# Fitting a Nanobody to Dynein Regulation Protein LC7

The target is the bacterial dynein regulation protein LC7, or possibly one domain of it. The site combines strands, neighboring helices and loops, with both hydrophobic and polar side chains.

Target sequence: MLNPQLSTLVITPEGIQRITVLLNELQSETNAKSILLVEKSGQHLAMVGEESPHVMALAALVVGAFSSTREIARLLGEAEFKTMFQQGSKLNIFISLLDSQDLITVIFDERTTLGMIKLKTQQMTKKISDEVRAMSSSGAQGHGPWR

Starting nanobody sequence: DVQLVESGGGLVQAGGSLRLSCAASGFTFSSDSMYWGRQAPGKGREWVSGIRPNGRIIAYASSVKGRFTISRDNAKNTLYLQMNNLKPEDTALYYCVKALSFNFAYIDKPSKYDYWGQGTQVTVSS

A model of the two together, with the target as the first chain:
């Protein structure tokens, strides 16, 4: 939810691991360079692919960019935009809104296509959204001593 | 120099409550994820709870979820752990922990923890 009332999100290490598996599957199927799951206040929950020293800044900027389109949607009579695509000369970014109001951010280049990214991301959004909700609900559990 | 000073431990009967505090200095507290860990006698260290810089993202170990509440006050550079319905198995030395990583997926990786406080003892009698 990209709105001004933000609630506490309770996560579990096991839930983050399950989400990471899903993101790795998406990366493998698309040849994306990296995939970032960003929670609605601008903090990343998980990332796969090429590591970046700028992941914290990137997460915040992605949420800011996506949320800035909310006023555009209002002016056009659109309830909300579900996706955003930014095309560069070398890199492309596809952003998709989950039902949990978190964002999947896919960074890719010429080794794949926007069509493939959109299709595979759409196939994964419900699974990822369900994992985020399961972590924050009464059924979520954290495990483990430090080993 | 990073300093993490825990307080609020003590002896309490089962079912009771305690609130731990950790005063932090020597780093930008509001920019870092913080954790509580514990070590029971004769056992290895285990994580208890973690909290991201803005307090929105929180994690708990399954053994304490529903009984413990982590919080932070960035204006006071202080981390808290409210412990309710305490059980004898909660008896441990409790540590305030600063991690090298902001990613909770690595919470079970000891090499990702940067600095540990000296700890505060919690003893729960049956």
């Amino acid at each position: 939810m990209l709105n001004p009332q933000l609630s506490t999100l309770v996560i579990t290490p096991e839930g983050i691991q399950r989400i990471t598996v899903l993101l790795n599957e998406l990366q493998s199927e698309t040849n994306a360079k990296s995939i970032l799951l960003v929670e609605k206040s601008g903090q990343h929950l998980a990332m796969v692919g090429e590591e970046s020293p700028h992941v914290m800044a990137l997460a915040a900027l992605v949420v800011g960019a996506f949320s800035s389109t909310r006023e555009i949607a209002r002016l056009l009579g659109e309830a909300e935009f579900k996706t955003m695509f930014q095309q560069g000369s070398k890199l492309n970014i596809f952003i998709s809104l989950l039902d949990s109001q978190d964002l999947i951010t896919v960074i890719f280049d010429e080794r794949t296509t926007l069509g493939m990214i959109k299709l595979k991301t759409q196939q994964m959004t419900k699974k990822i959204s369900d994992e985020v909700r399961a972590m924050s609900s009464s059924g979520a559990q954290g495990h483990g001593p430090w080993r | 120099d990073v300093q993490l000073v825990e307080s609020g431990g003590g002896l309490v009967q089962a079912g009771g409550s305690l609130r731990l505090s950790c005063a932090a200095s020597g780093f930008t507290f509001s920019s870092d994820s913080m954790y509580w860990g514990r070590q029971a006698p004769g056992k290895g260290r285990e994580w208890v709870s973690g909290i991201r810089p803005n307090g929105r993202i929180i994690a708990y170990a399954s053994s304490v979820k529903g009984r413990f509440t982590i919080s932070r006050d960035n204006a006071k550079n202080t981390l808290y752990l409210q412990m309710n319905n305490l059980k004898p198995e909660d008896t441990a030395l409790y540590y305030c922990v600063k991690a090298l990583s902001f990613n909770f997926a690595y919470i079970d990786k000891p090499s990702k923890y940067d600095y540990w406080g000296q700890g505060t003892q919690v003893t729960v009698s049956s």

Numbering runs sequentially along each chain rather than following an antibody scheme. The structures here are computed, so every effect on binding is a prediction, not a measurement. Each step is compared with the baseline, the best design so far, and only improvements are carried forward.

## The CDR2 and CDR3 loops

Is the variant carrying I58T and S101F predicted to improve on the starting design? No, it is a step backward. CDR2 trades a hydrophobic side chain for a smaller polar one, while CDR3 gains an aromatic ring. Neither design can be placed reliably on the target, so contacts cannot tell us which edit matters.

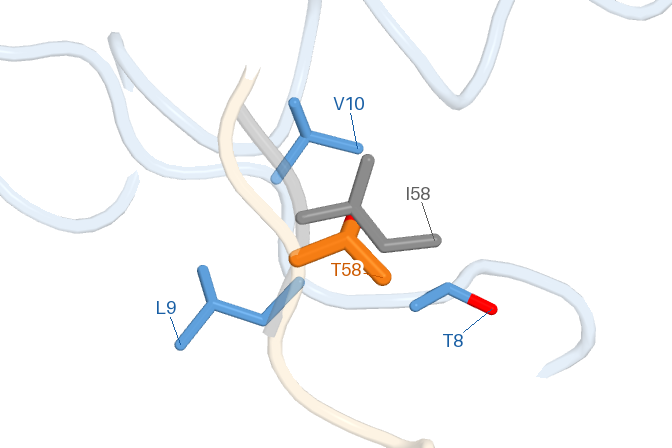
The I58T edit, with the old side chain gray, the new one orange, and target residues Thr8, Leu9 and Val10 blue. The close-ups each come from a single predicted structure, whose polar contacts are dashed; a bond that most other predictions lack is treated as absent in the text.

Can we make N103D without worrying about losing binding? Yes, predicted binding holds about steady. The new CDR3 aspartate brings a negative charge but finds no lasting partner on the target. The baseline keeps Asn103.

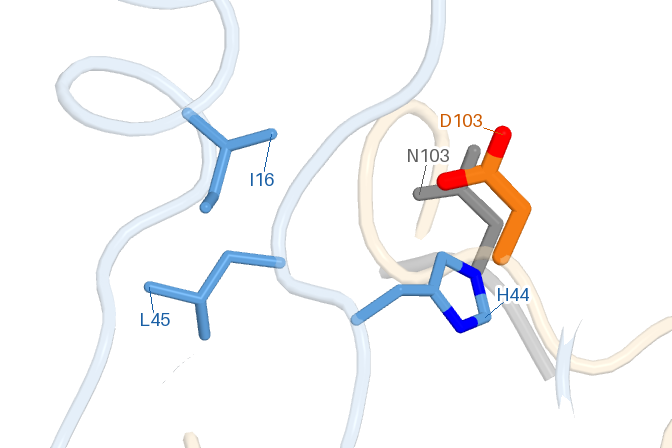
The N103D edit with the target's Ile16, His44 and Leu45.

What, is the predicted effect of I57M with P110Y? Negative. A branched CDR2 side chain becomes flexible, and a rigid CDR3 proline becomes a bulky tyrosine. The binder's placement is uncertain before and after, leaving the loss unexplained.

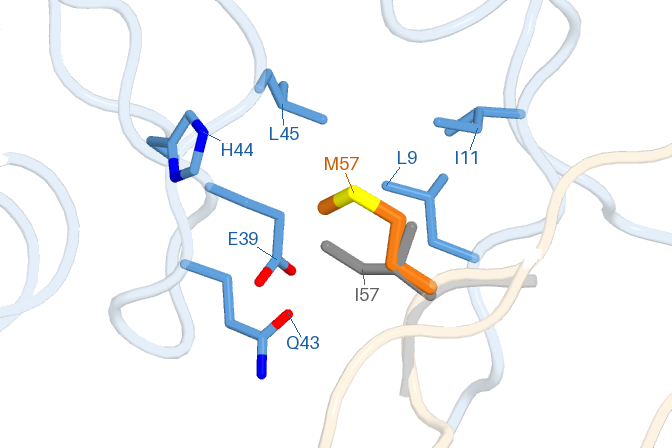
The I57M edit among target residues including Leu9, Ile11 and Leu45.

Does R56P improve or worsen binding? It worsens it, by the prediction. Proline removes a positive charge and a backbone NH from CDR2 and restricts the loop's shape. Any of these could matter, but there is no trustworthy pose to consult.

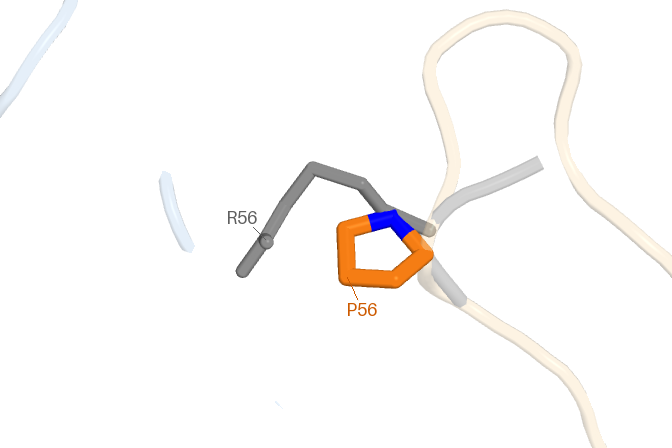
The R56P edit, with the old binder laid onto the new pose and no target residue close enough to draw.

True or false: D108N would favor binding. False; computed binding is essentially unaffected. The neutral CDR3 asparagine only grazes the target's Pro145, and the edit is not kept.

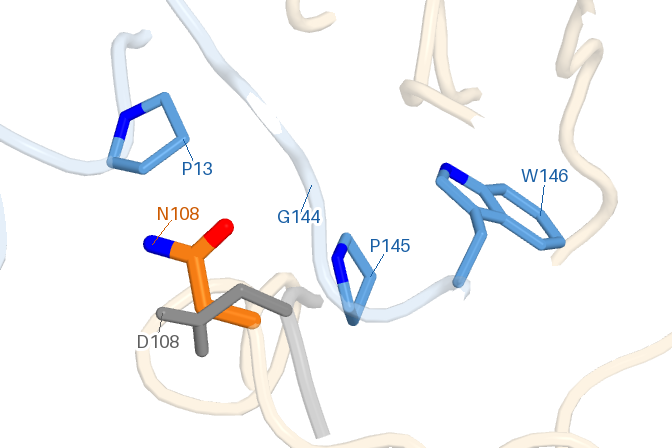
The D108N edit with the target's Pro13, Gly144, Pro145 and Trp146.

Would I57F with A105S be an improvement on the baseline? No, the prediction is a setback. The binder gains a ring at position 57 and a hydroxyl at 105, but its placement remains too doubtful to assign a cause.

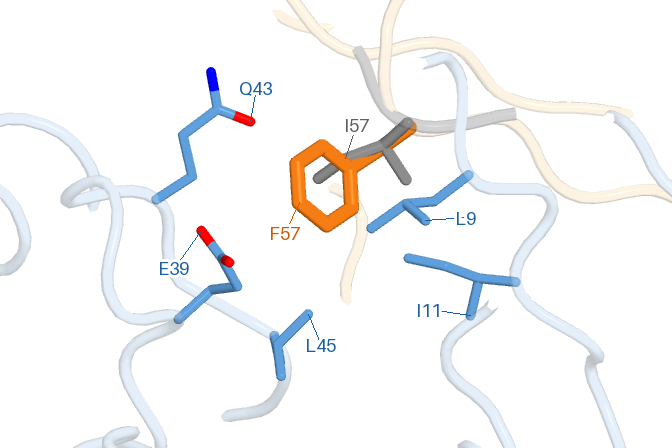
The I57F edit with the target's Leu9, Ile11, Glu39, Gln43 and Leu45.

Can we introduce G55R at no cost? No, binding is expected to drop. Glycine permits turns that other residues find difficult, so arginine may strain CDR2. Without a dependable pose, that is only a guess.

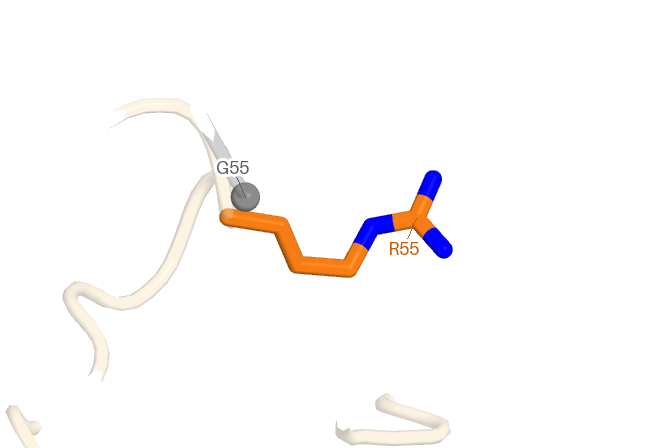
The G55R edit, with no target residue near enough to be shown.

How would you sum up the modelled effect of R52Y with I107M? Positive, and both edits enter the baseline. Where placement was uncertain, we now have contacts to read. In CDR2, Tyr52 rests against the target's Gln43 and hydrogen bonds to the backbone of its His44, while Met107 in CDR3 merely brushes the target's Gln17. Tyrosine plausibly suits this strand by offering a flat ring and a hydroxyl, though we cannot separate the two edits.

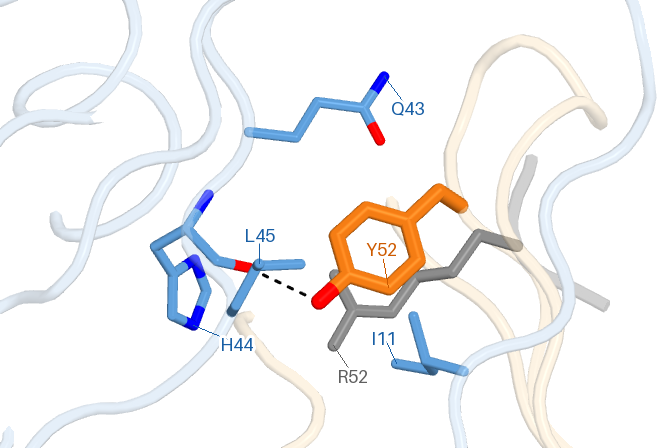
The R52Y edit with the target's Ile11, Gln43, His44 and Leu45.

## CDR1 and the start of CDR3

Does D32E help or hurt? Neither; it looks neutral in the prediction. Either acid in CDR1 makes only glancing contact with the target's Met56. The pose shifts and the binder's Ile57 meets the target's Leu45, but the baseline stays as it is.

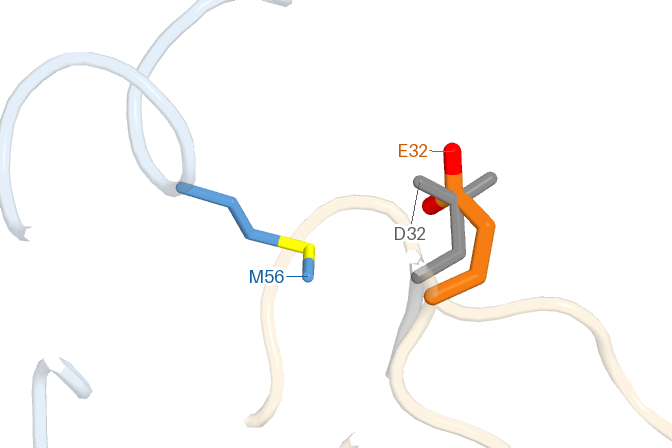
The D32E edit beside the target's Met56.

True or false: S101F alone would favor binding relative to this baseline. True, as modelled, and we keep it. Ser101 lay against the target's His44 and hydrogen bonded to it, whereas Phe101 has no steady partner. However, the binder moves. Its Asn54, Arg56 and Ala105 gain hydrogen bonds to the target's Ser41, Ser7 backbone and Gln17, respectively, while its Leu100 and Phe104 leave the target's Pro53 and Pro13.

The benefit therefore seems indirect. The earlier loss with this edit may reflect its companion, I58T, or the different baseline.

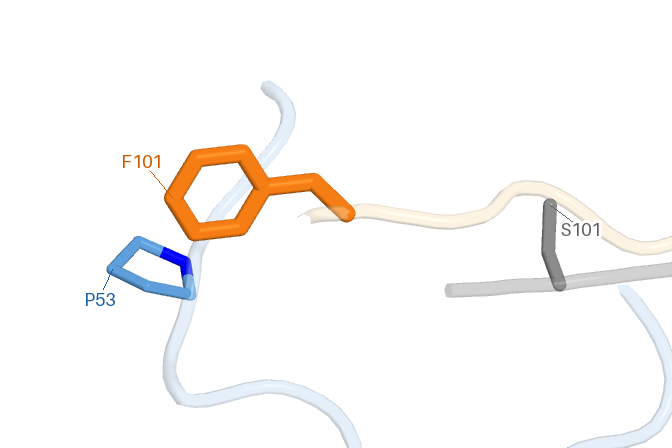
The S101F edit near the target's Pro53, with the old binder laid onto the new pose.

## The target's strands and neighboring helix

Is R56K with F104L predicted to beat the baseline? No, it falls behind. Lys56 keeps arginine's backbone pairing with the target's Leu9 but loses its packing and hydrogen bond at Ser7. At position 104, contact with the target's His44 gives way to contact with its Ile11, Pro13 and Ile16. As the pose shifts, the binder's Phe101 reaches the target's Val55, but binder residues Ala105, Met107 and Asp108 lose contacts. Either edit could be responsible.

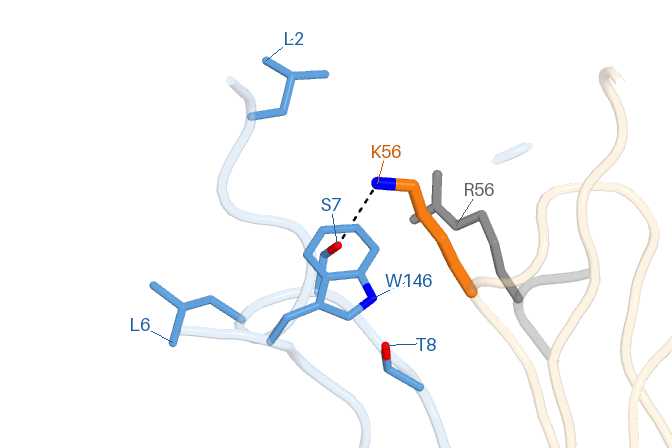
The R56K edit with target residues including Leu6, Ser7 and Thr8.

Can we make L100S and D108N together without losing binding? Yes, binding is expected to improve, and both are carried forward. Position 100 has no stable contact either way. Asn108 still leans on the target's Pro13 but no longer puts a negative charge near its Glu14. The binder's Phe102 also gains a backbone hydrogen bond to the target's His44 and contacts with its Val55 and Met56.

Relief of repulsion is a reasonable inference. Still, D108N alone was neutral in the poorly placed starting design, and L100S may contribute.

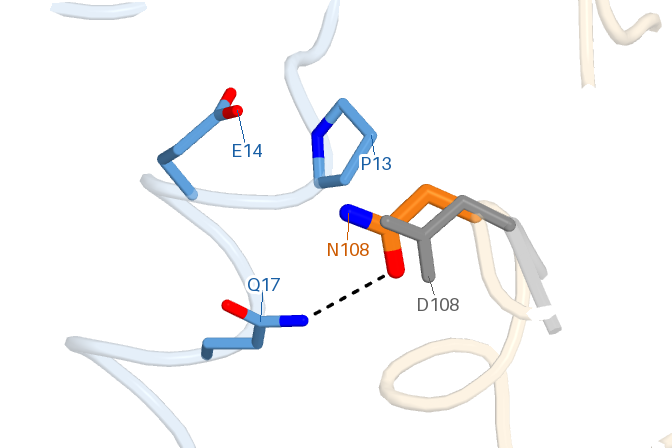
The D108N edit with the target's Pro13, Glu14 and Gln17.

What, briefly, is the computed effect of F104I with A105I? Strongly negative. Ile104 loses phenylalanine's contact with the target's His44 and finds no steady replacement. Ile105 touches the target's Ile16, but alanine's backbone hydrogen bond to its Gln17 is gone. The pose shifts, and the binder's Phe102, Met107 and Asn108 lose contacts too. Adjacent branched side chains may be too stiff or bulky here.

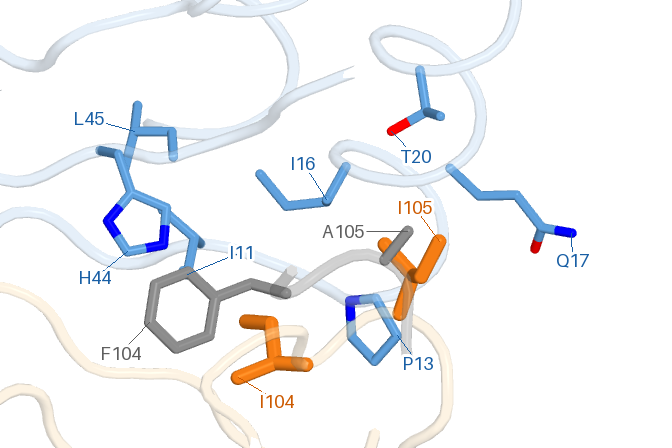
The F104I and A105I edits with target residues including Ile16, Gln17 and His44.

Does F104G improve or worsen predicted binding? It improves it, and joins the baseline. The ring's contact with the target's His44 disappears, but Gly104 pairs backbone to backbone with its Leu45. The binder's Phe102 likewise pairs with the target's Met47 and meets its Glu51, while the binder's Phe101 backbone bonds to His44. Contacts with the target's Met56 and Gln17 are partly or wholly given up. Removing the side chain probably lets CDR3 lie along the strand, a pairing not seen with phenylalanine, leucine or isoleucine here.

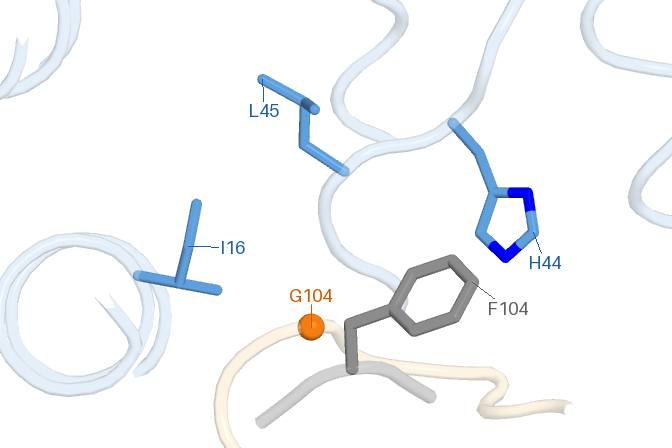
The F104G edit with the target's Ile16, His44 and Leu45.

True or false: F101S with M107L would favor binding. False; predicted binding is far worse. Leu107 touches the target's Ile11 and Pro13 just as methionine did, but Ser101 loses the backbone bond to its His44. In the shifted pose, the binder's Phe102 leaves the target's Met47 and Glu51. New contacts with the target's Trp146 and Glu51, from the binder's Trp47 and Tyr106, do not compensate. Phe101 may help shape the loop, although M107L could share the blame.

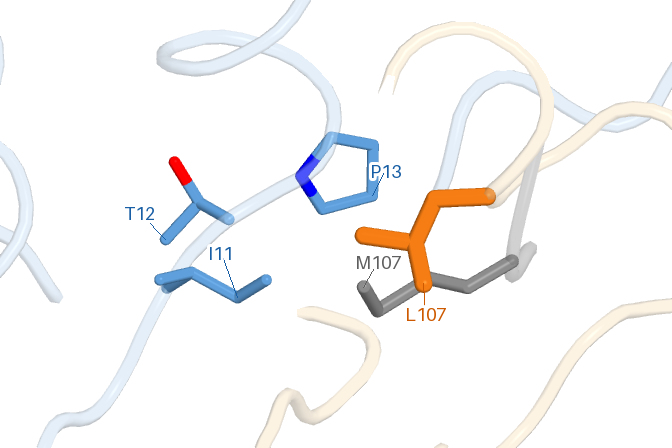
The M107L edit with the target's Ile11, Thr12 and Pro13.

## The whole interface

The best design carries R52Y, L100S, S101F, F104G, I107M and D108N. It is predicted to bind far better than the start, with moderate confidence in its interface.

Final sequence: DVQLVESGGGLVQAGGSLRLSCAASGFTFSSDSMYWGRQAPGKGREWVSGIYPNGRIIAYASSVKGRFTISRDNAKNTLYLQMNNLKPEDTALYYCVKASFFNGAYMNKPSKYDYWGQGTQVTVSS

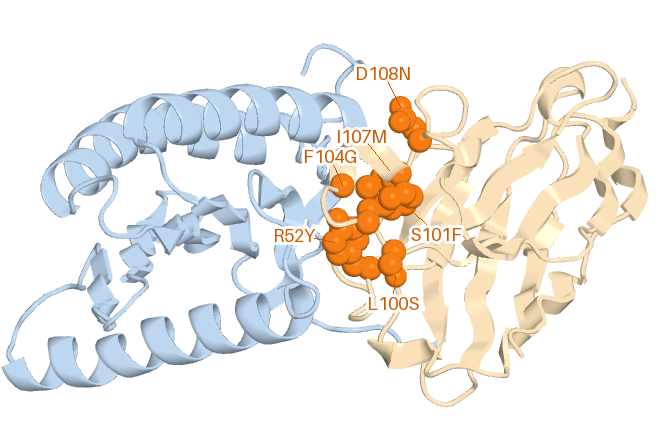
The final complex, with the target pale blue, the binder pale orange and the side chains that differ from the start as orange spheres.

So what does this target want? The predictions favor backbone pairing along its strands. In CDR2, Arg56 and Ile58 pair with the target's Leu9, and Ile58 also with its Ile11. Arginine adds a salt bridge to the target's Glu39, despite its nearby Lys40. Aromatic Tyr52 and aliphatic Ile57 cover the target's Ile11, Gln43 and Leu45, while polar Asn54 bonds to its Ser41.

In CDR3, the predictions favor phenylalanines at 101 and 102 and glycine at 104, laying the backbone along the target's His44 to Met47. Small Ala105, hydrophobic Met107 and neutral Asn108 meet the helix around the target's Pro13 and Ile16.

They disfavor arginine at binder position 55, proline at 56 and bulk at 104. More tentatively, because the evidence comes from paired edits, they argue against replacing the isoleucines at 57 and 58, shortening Arg56, enlarging Ala105, or placing an acid beside the target's Glu14.